# Mutational analysis of a minibinder against a Velvet domain-containing protein

The target was a Velvet domain-containing protein from *Coleophoma*.

Target sequence: MLGLAVQPPVRARPGMALYPPPVATLSSNVDMFDELSRIWVVATLVQHNGDVVADRVTGSLSDSAHPMPRALSTHREQAYFCFPNLVIRCPGTYRLRITMMRMDNASHTASPVRVEEQVETVTITVADVECRQPKMTSAERSYLRALRSDGLNIPSPS

Starting binder sequence: DEEEIAIFEYLAEVLIERLENGEFRSRETRRSFRRFLEALAEILRDRNPELSRRAREVLRRHPD

Here is the predicted structure of the unmutated complex.
Amino acid sequence: MLGLAVQPPVRARPGMALYPPPVATLSSNVDMFDELSRIWVVATLVQHNGDVVADRVTGSLSDSAHPMPRALSTHREQAYFCFPNLVIRCPGTYRLRITMMRMDNASHTASPVRVEEQVETVTITVADVECRQPKMTSAERSYLRALRSDGLNIPSPS
Amino acid sequence: DEEEIAIFEYLAEVLIERLENGEFRSRETRRSFRRFLEALAEILRDRNPELSRRAREVLRRHPD
């Protein structure tokens, strides 16, 4: 099951990288270790009304499945995905839609790629003026701390 | 079905840009991206031949 361990900020400025970066997770009752190499995620910027506005965001919009580090292995989450350095260029209200894909290269079906699941983040309000936002939850901070300790290079806020 | 094709078109555009300009965490990650883009190019061959051609072009320019 696709989920979000770290939400993007609820408020951001145009041209400034989003912090924290969103972190998605894959949870399963079944050991998926041998399947992780066939799983990818892509982030799509959508307006509040659902319209896709792909040309308003840049950064790391795709990721492969990374095994969950030992520090986080007490959860049923088996893999994580990170979207660092995302920049939204235009003011507005948006969400990120995370789409999980799976390649079935052992099957000879007509479609070797399947869209398995989609989730959407909290709403991001992008405005030219500095706005207050809620602090990250302690769970979100713990995830980022563990990922940095595992060697993932997550940029600090600017 | 049309919604699925539109999703595949967007995903292909993202992977094209990533392969063209992006950094990868490992050679294995890059190879996995290439495999996904190859599959998308084949899916789109009839429904979006121009995008399929662009995908195959970038794959050729950025071999393993």

All structures were predicted, and every binding outcome was computed from the modelled interface rather than measured.

## 1. Phe33→Ile

The binder mutation Phe33→Ile, in helix 2, increased predicted affinity. Phenylalanine had contacted target Trp40 and Ser62, whereas isoleucine retained only Trp40. Helix 1 gained contacts with target Trp40, Thr99 and Val115 and lost others with Thr44, Ala54 and Leu61, suggesting that the smaller side chain let the binder settle differently. This mutant became the parent sequence.

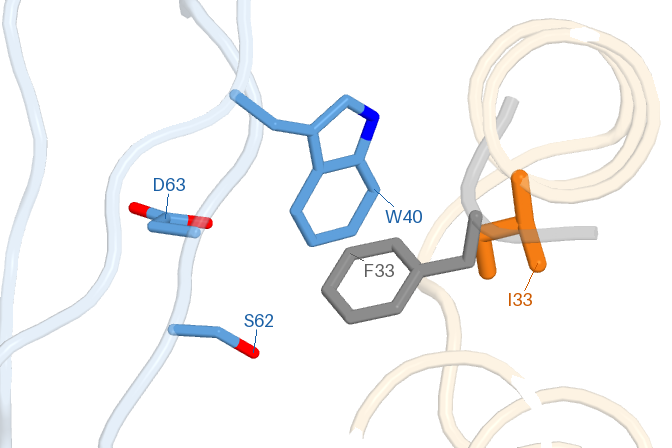
Phe33→Ile, with the old side chain in gray, the new one in orange, and target Trp40, Ser62 and Asp63 in blue. Each close-up shows one of several predicted models, with close polar atoms joined by dashes; only those that persist from model to model count as bonds in the text.

## 2. Leu15→Lys

Predicted affinity fell sharply with Leu15→Lys in helix 1. Leucine had rested against target Trp40, but lysine hydrogen-bonded to target Ser64 in a different binding orientation. The polar contact apparently could not replace nonpolar packing against the indole ring.

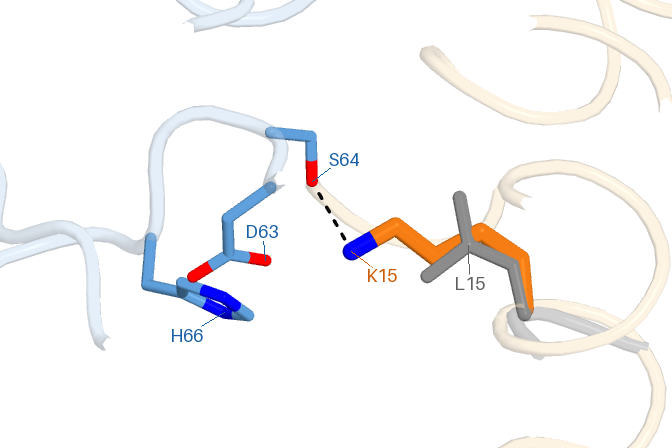
Leu15→Lys near target Asp63, Ser64 and His66, with the parent binder superimposed on the new pose.

## 3. Phe36→Lys

Phe36→Lys in helix 2 caused a large decrease in predicted affinity. The phenyl ring had lain among target Arg38, Ile39, Trp40, Met101, Arg102, Met103 and Val113, and the mutant could not be placed reliably. This largely hydrophobic site was probably ill suited to a flexible, charged side chain.

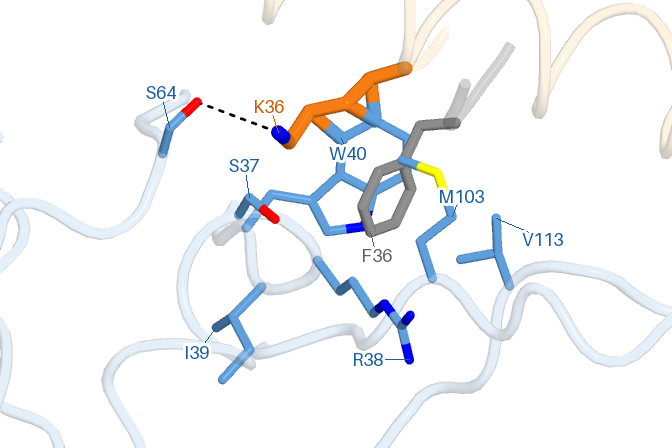
Phe36→Lys, with target residues including Arg38, Trp40, Met103 and Val113.

## 4. Arg35→Ala

With Arg35→Ala in helix 2, predicted affinity rose. Both side chains touched target Met103, and binder Glu4 lost its contact with target Val115, so the contacts did not explain the gain. Alanine's high helix propensity may have contributed. The mutation joined Ile33 in the parent sequence.

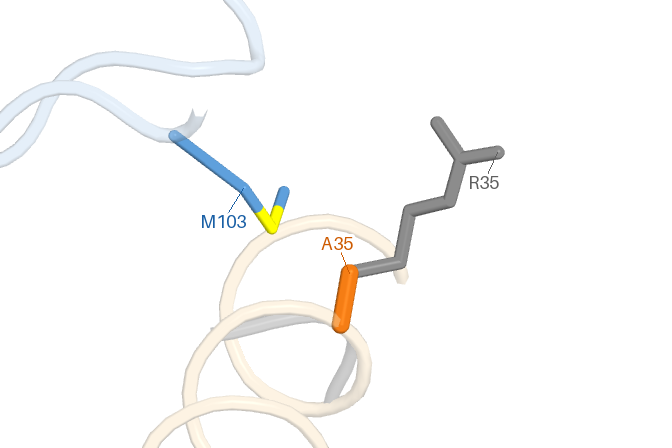
Arg35→Ala beside target Met103.

## 5. Ser32→Asp

Ser32→Asp in helix 2 greatly reduced predicted affinity. Serine had hydrogen-bonded to target Trp40 and the backbone of Ser37, while aspartate only grazed Ser37. New contacts from binder Glu4, Arg27 and Glu28 did not compensate. A carboxylate, unlike a hydroxyl, cannot donate a hydrogen bond, which may have made it a poor match.

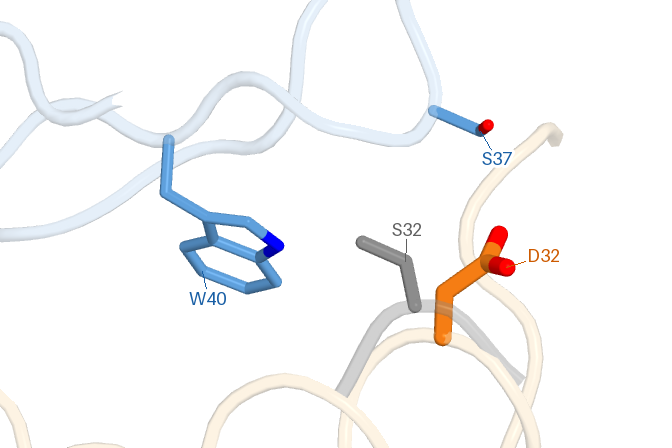
Ser32→Asp with target Ser37 and Trp40.

## 6. Phe36→Pro

A steep drop in predicted affinity followed Phe36→Pro. The parent's ring had contacted target Arg38, Ile39, Trp40, Met103 and Val113, but the mutant had no dependable binding mode. Proline may have distorted helix 2, although the similar result with lysine pointed to loss of the ring as a shared cause.

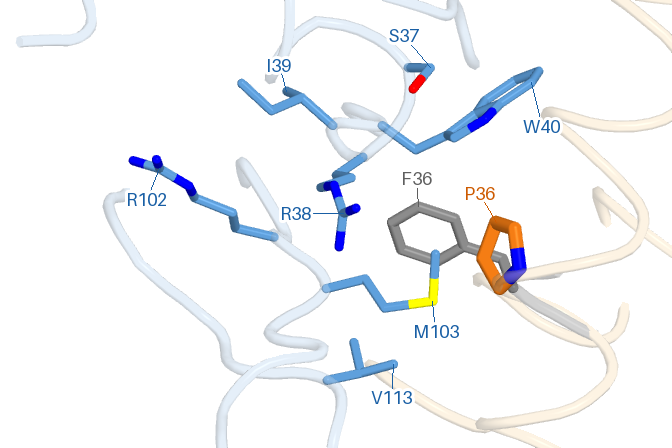
Phe36→Pro overlaid on the parent's pose, near target Arg38, Ile39, Trp40, Met103 and Val113.

## 7. Leu15→Tyr

The Leu15→Tyr mutant had far lower predicted affinity than the parent sequence. Leucine had packed against target Trp40, whereas tyrosine left the binder's placement uncertain. Together with the lysine result, this suggested a preference for a nonpolar side chain of moderate size.

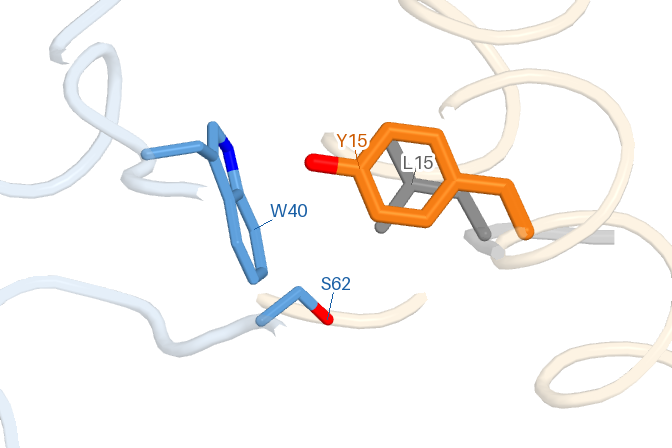
Leu15→Tyr with target Trp40 and Ser62.

## 8. Arg18→Gln

Arg18→Gln in helix 1 left predicted affinity essentially unchanged. Glutamine preserved hydrogen bonding to the backbone and side chain of target Ser62 but gave up contact with Trp40. Binder Tyr10 and Val14 gained packing, while binder Ser32 lost its hydrogen bonds, and these changes may have offset each other. The positive charge seemed dispensable, but the parent sequence kept arginine.

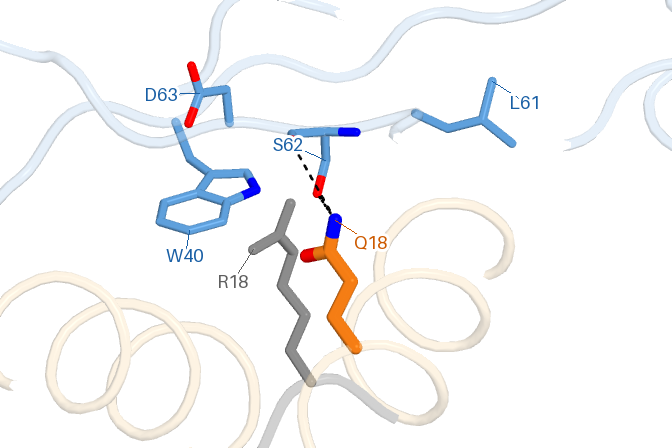
Arg18→Gln with target Trp40, Leu61, Ser62 and Asp63.

## 9. Ile7→Leu + Val14→Ile

Predicted affinity increased with Ile7→Leu + Val14→Ile, both in helix 1. Binder residue 7 stayed against target Thr99 and Val115 but left Met101. At position 14, valine had scarcely reached target Ser62, whereas the larger isoleucine packed against Leu61 and Ser62. Better filling of this surface was a plausible cause, though neither mutation was tested alone. Both entered the parent sequence.

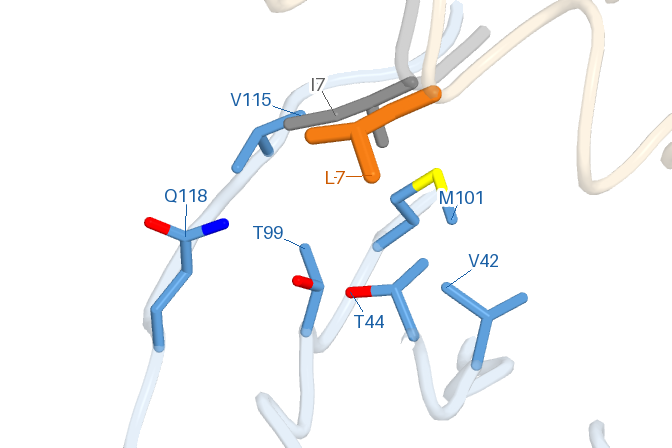
Ile7→Leu, with target residues including Thr99, Met101 and Val115.

## 10. Ile43→Trp

Ile43→Trp in helix 2 lowered predicted affinity substantially. Both residues contacted target Pro112 and Val113. The binder gained packing nearby, but its Tyr10 and Leu11 lost packing against target Ala43 and Trp40, respectively, and its Arg25 lost a hydrogen bond to target His66. The bulky indole may have disturbed the fit elsewhere in the interface.

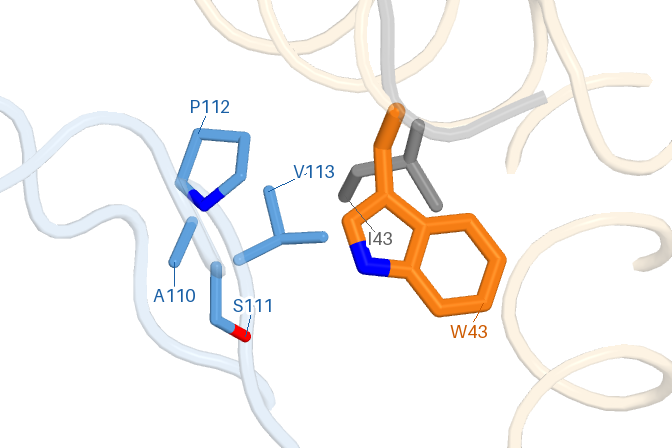
Ile43→Trp with target Ala110, Ser111, Pro112 and Val113.

## 11. Glu4→Gln + Leu11→Glu

The helix 1 pair Glu4→Gln + Leu11→Glu produced a large decrease in predicted affinity. Binder residue 4 still touched target Val115, while residue 11 kept target Trp40 and Met101 but lost Val42. Binder Thr29 also parted from target Trp40. A carboxylate among hydrophobic residues was the likelier cause, although the mutations were not separated.

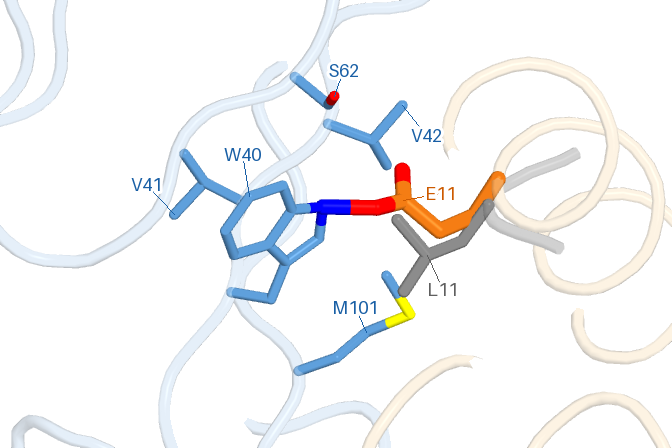
Leu11→Glu, with target residues including Trp40, Val42 and Met101.

## 12. Tyr10→Trp

Predicted affinity declined steeply with Tyr10→Trp in helix 1. Tyrosine had lain along target Val42, Ala43 and Thr44 and hydrogen-bonded to the Ala43 backbone. Tryptophan lacked that bond and contacted target Val42 and Leu61, while binder Ile14 lost its own contact with Leu61. The site therefore appeared to favor the shape and hydroxyl of tyrosine over greater aromatic area.

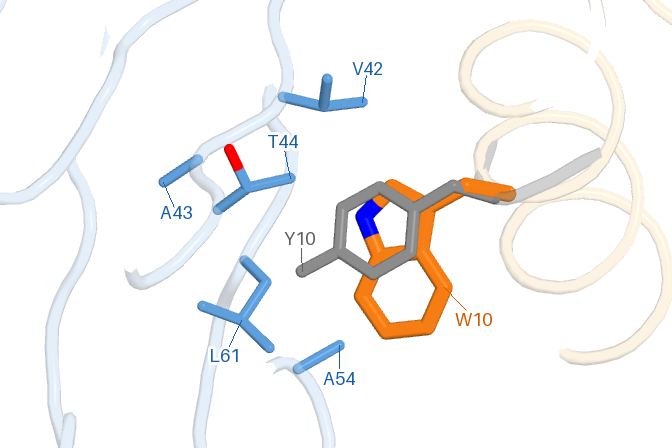
Tyr10→Trp with target Val42, Ala43, Thr44, Ala54 and Leu61.

## 13. Ala39→Thr

Ala39→Thr in helix 2 sharply decreased predicted affinity. Threonine kept alanine's contact with target Pro112 and added Val113, so the contacts offered no clear explanation. A polar, β-branched residue may have crowded the site or destabilized the helix.

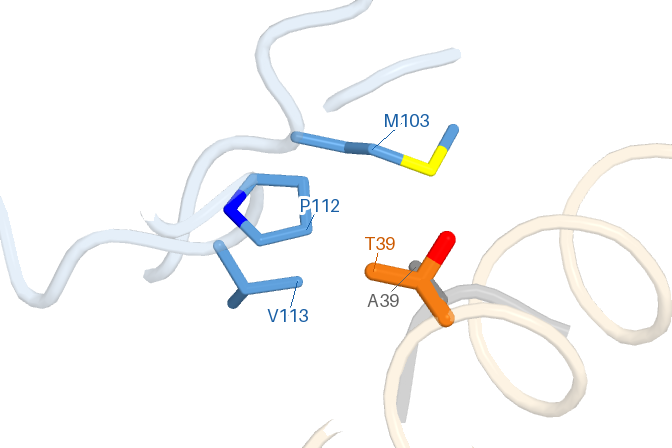
Ala39→Thr with target Met103, Pro112 and Val113.

## 14. Glu4→Val

Glu4→Val, near the start of helix 1, made no appreciable difference to predicted affinity. Either residue touched target Val115, although binder Leu7 lost contact with target Thr99 in the mutant. This tolerance supported the inference that Leu11→Glu had driven the decrease in mutant 11. The parent sequence retained glutamate.

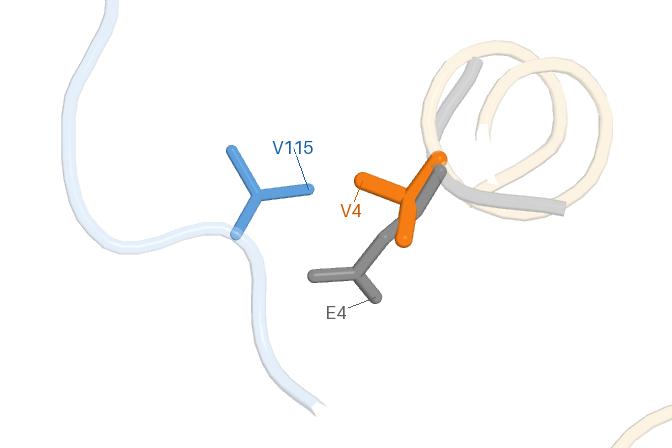
Glu4→Val beside target Val115.

## 15. Leu11→Phe + Arg18→Ser

For Leu11→Phe + Arg18→Ser, predicted affinity was far below that of the parent sequence. Phenylalanine kept target Val42 and Met101 but exchanged Trp40 for Thr99. Serine still hydrogen-bonded to target Ser62, though no longer to its backbone. The binder shifted, and its Glu4, Leu7 and Phe8 lost contacts as others formed elsewhere. Added bulk at position 11, shorter reach at position 18, or both could have been responsible.

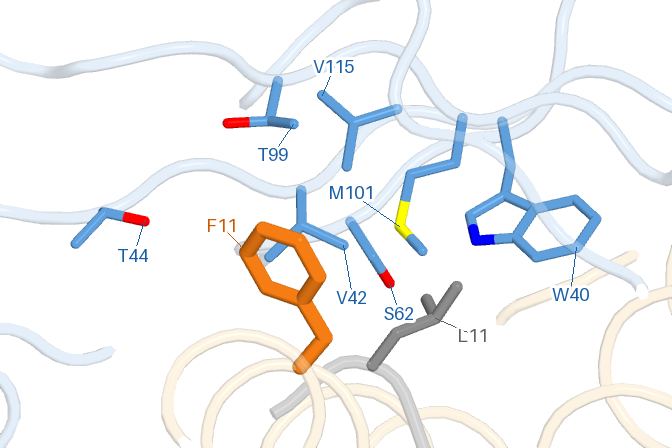
Leu11→Phe, with target residues including Trp40, Val42, Thr99 and Met101.

## 16. Thr29→Gln

Thr29→Gln in helix 2 raised predicted affinity. Glutamine maintained threonine's packing against target Trp40 and added hydrogen bonds to Asp63 and Ser64, while binder Ala39 gained contact with target Met103. The longer side chain probably brought its amide within reach of these polar partners without leaving the indole. The mutation was retained.

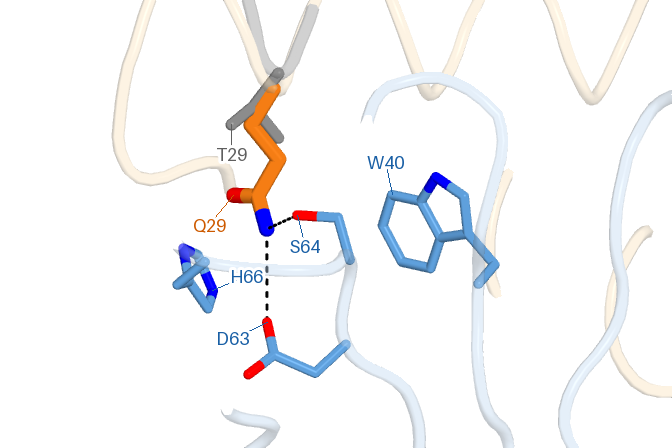
Thr29→Gln with target Trp40, Asp63, Ser64 and His66.

## Final design and target preferences

The best design was mutant 16, which carried Ile7→Leu + Val14→Ile + Thr29→Gln + Phe33→Ile + Arg35→Ala. Its interface was modelled with confidence, and its predicted affinity was far above that of the starting binder.

Final binder sequence: DEEEIALFEYLAEILIERLENGEFRSREQRRSIRAFLEALAEILRDRNPELSRRAREVLRRHPD

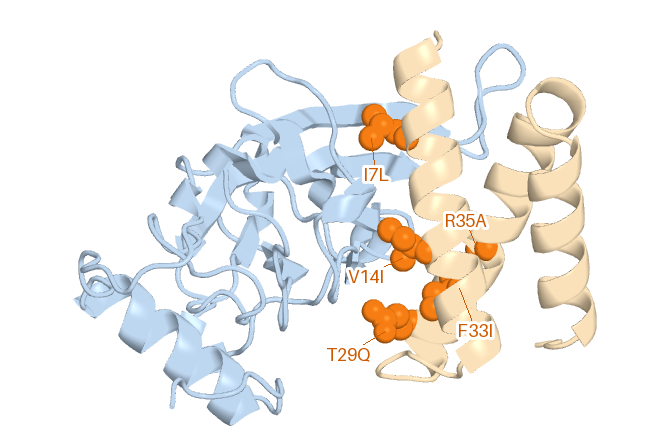
The final complex, with the target in pale blue, the binder in pale orange and side chains that differ from the start as orange spheres.

The predictions favored a closely fitted hydrophobic center over target Trp40, Val42, Met101, Met103 and Val113. The binder supplied it with an aromatic ring at position 36 and medium-sized aliphatic residues at 11, 15, 33 and 43. Leucine at 7 and isoleucine at 14 were favored as a pair, and alanine was preferred at 35 and 39, beside target Met103 and Pro112.

Around this center, the predictions favored polar groups with suitable reach: binder Tyr10 to the target Ala43 backbone, binder Ser32 to target Ser37 and Trp40, and binder Gln29 to target Asp63 and Ser64. Either arginine or glutamine at position 18 could engage target Ser62, and position 4 tolerated valine. Binder Phe8 added hydrophobic packing and Arg25 formed a salt bridge with target Asp63, but neither was varied.

The predictions argued against lysine at binder positions 15 and 36, aspartate at 32, proline at 36 and probably glutamate at 11. They also disfavored the larger residues tried at 10, 15, 39 and 43, even where these added contacts.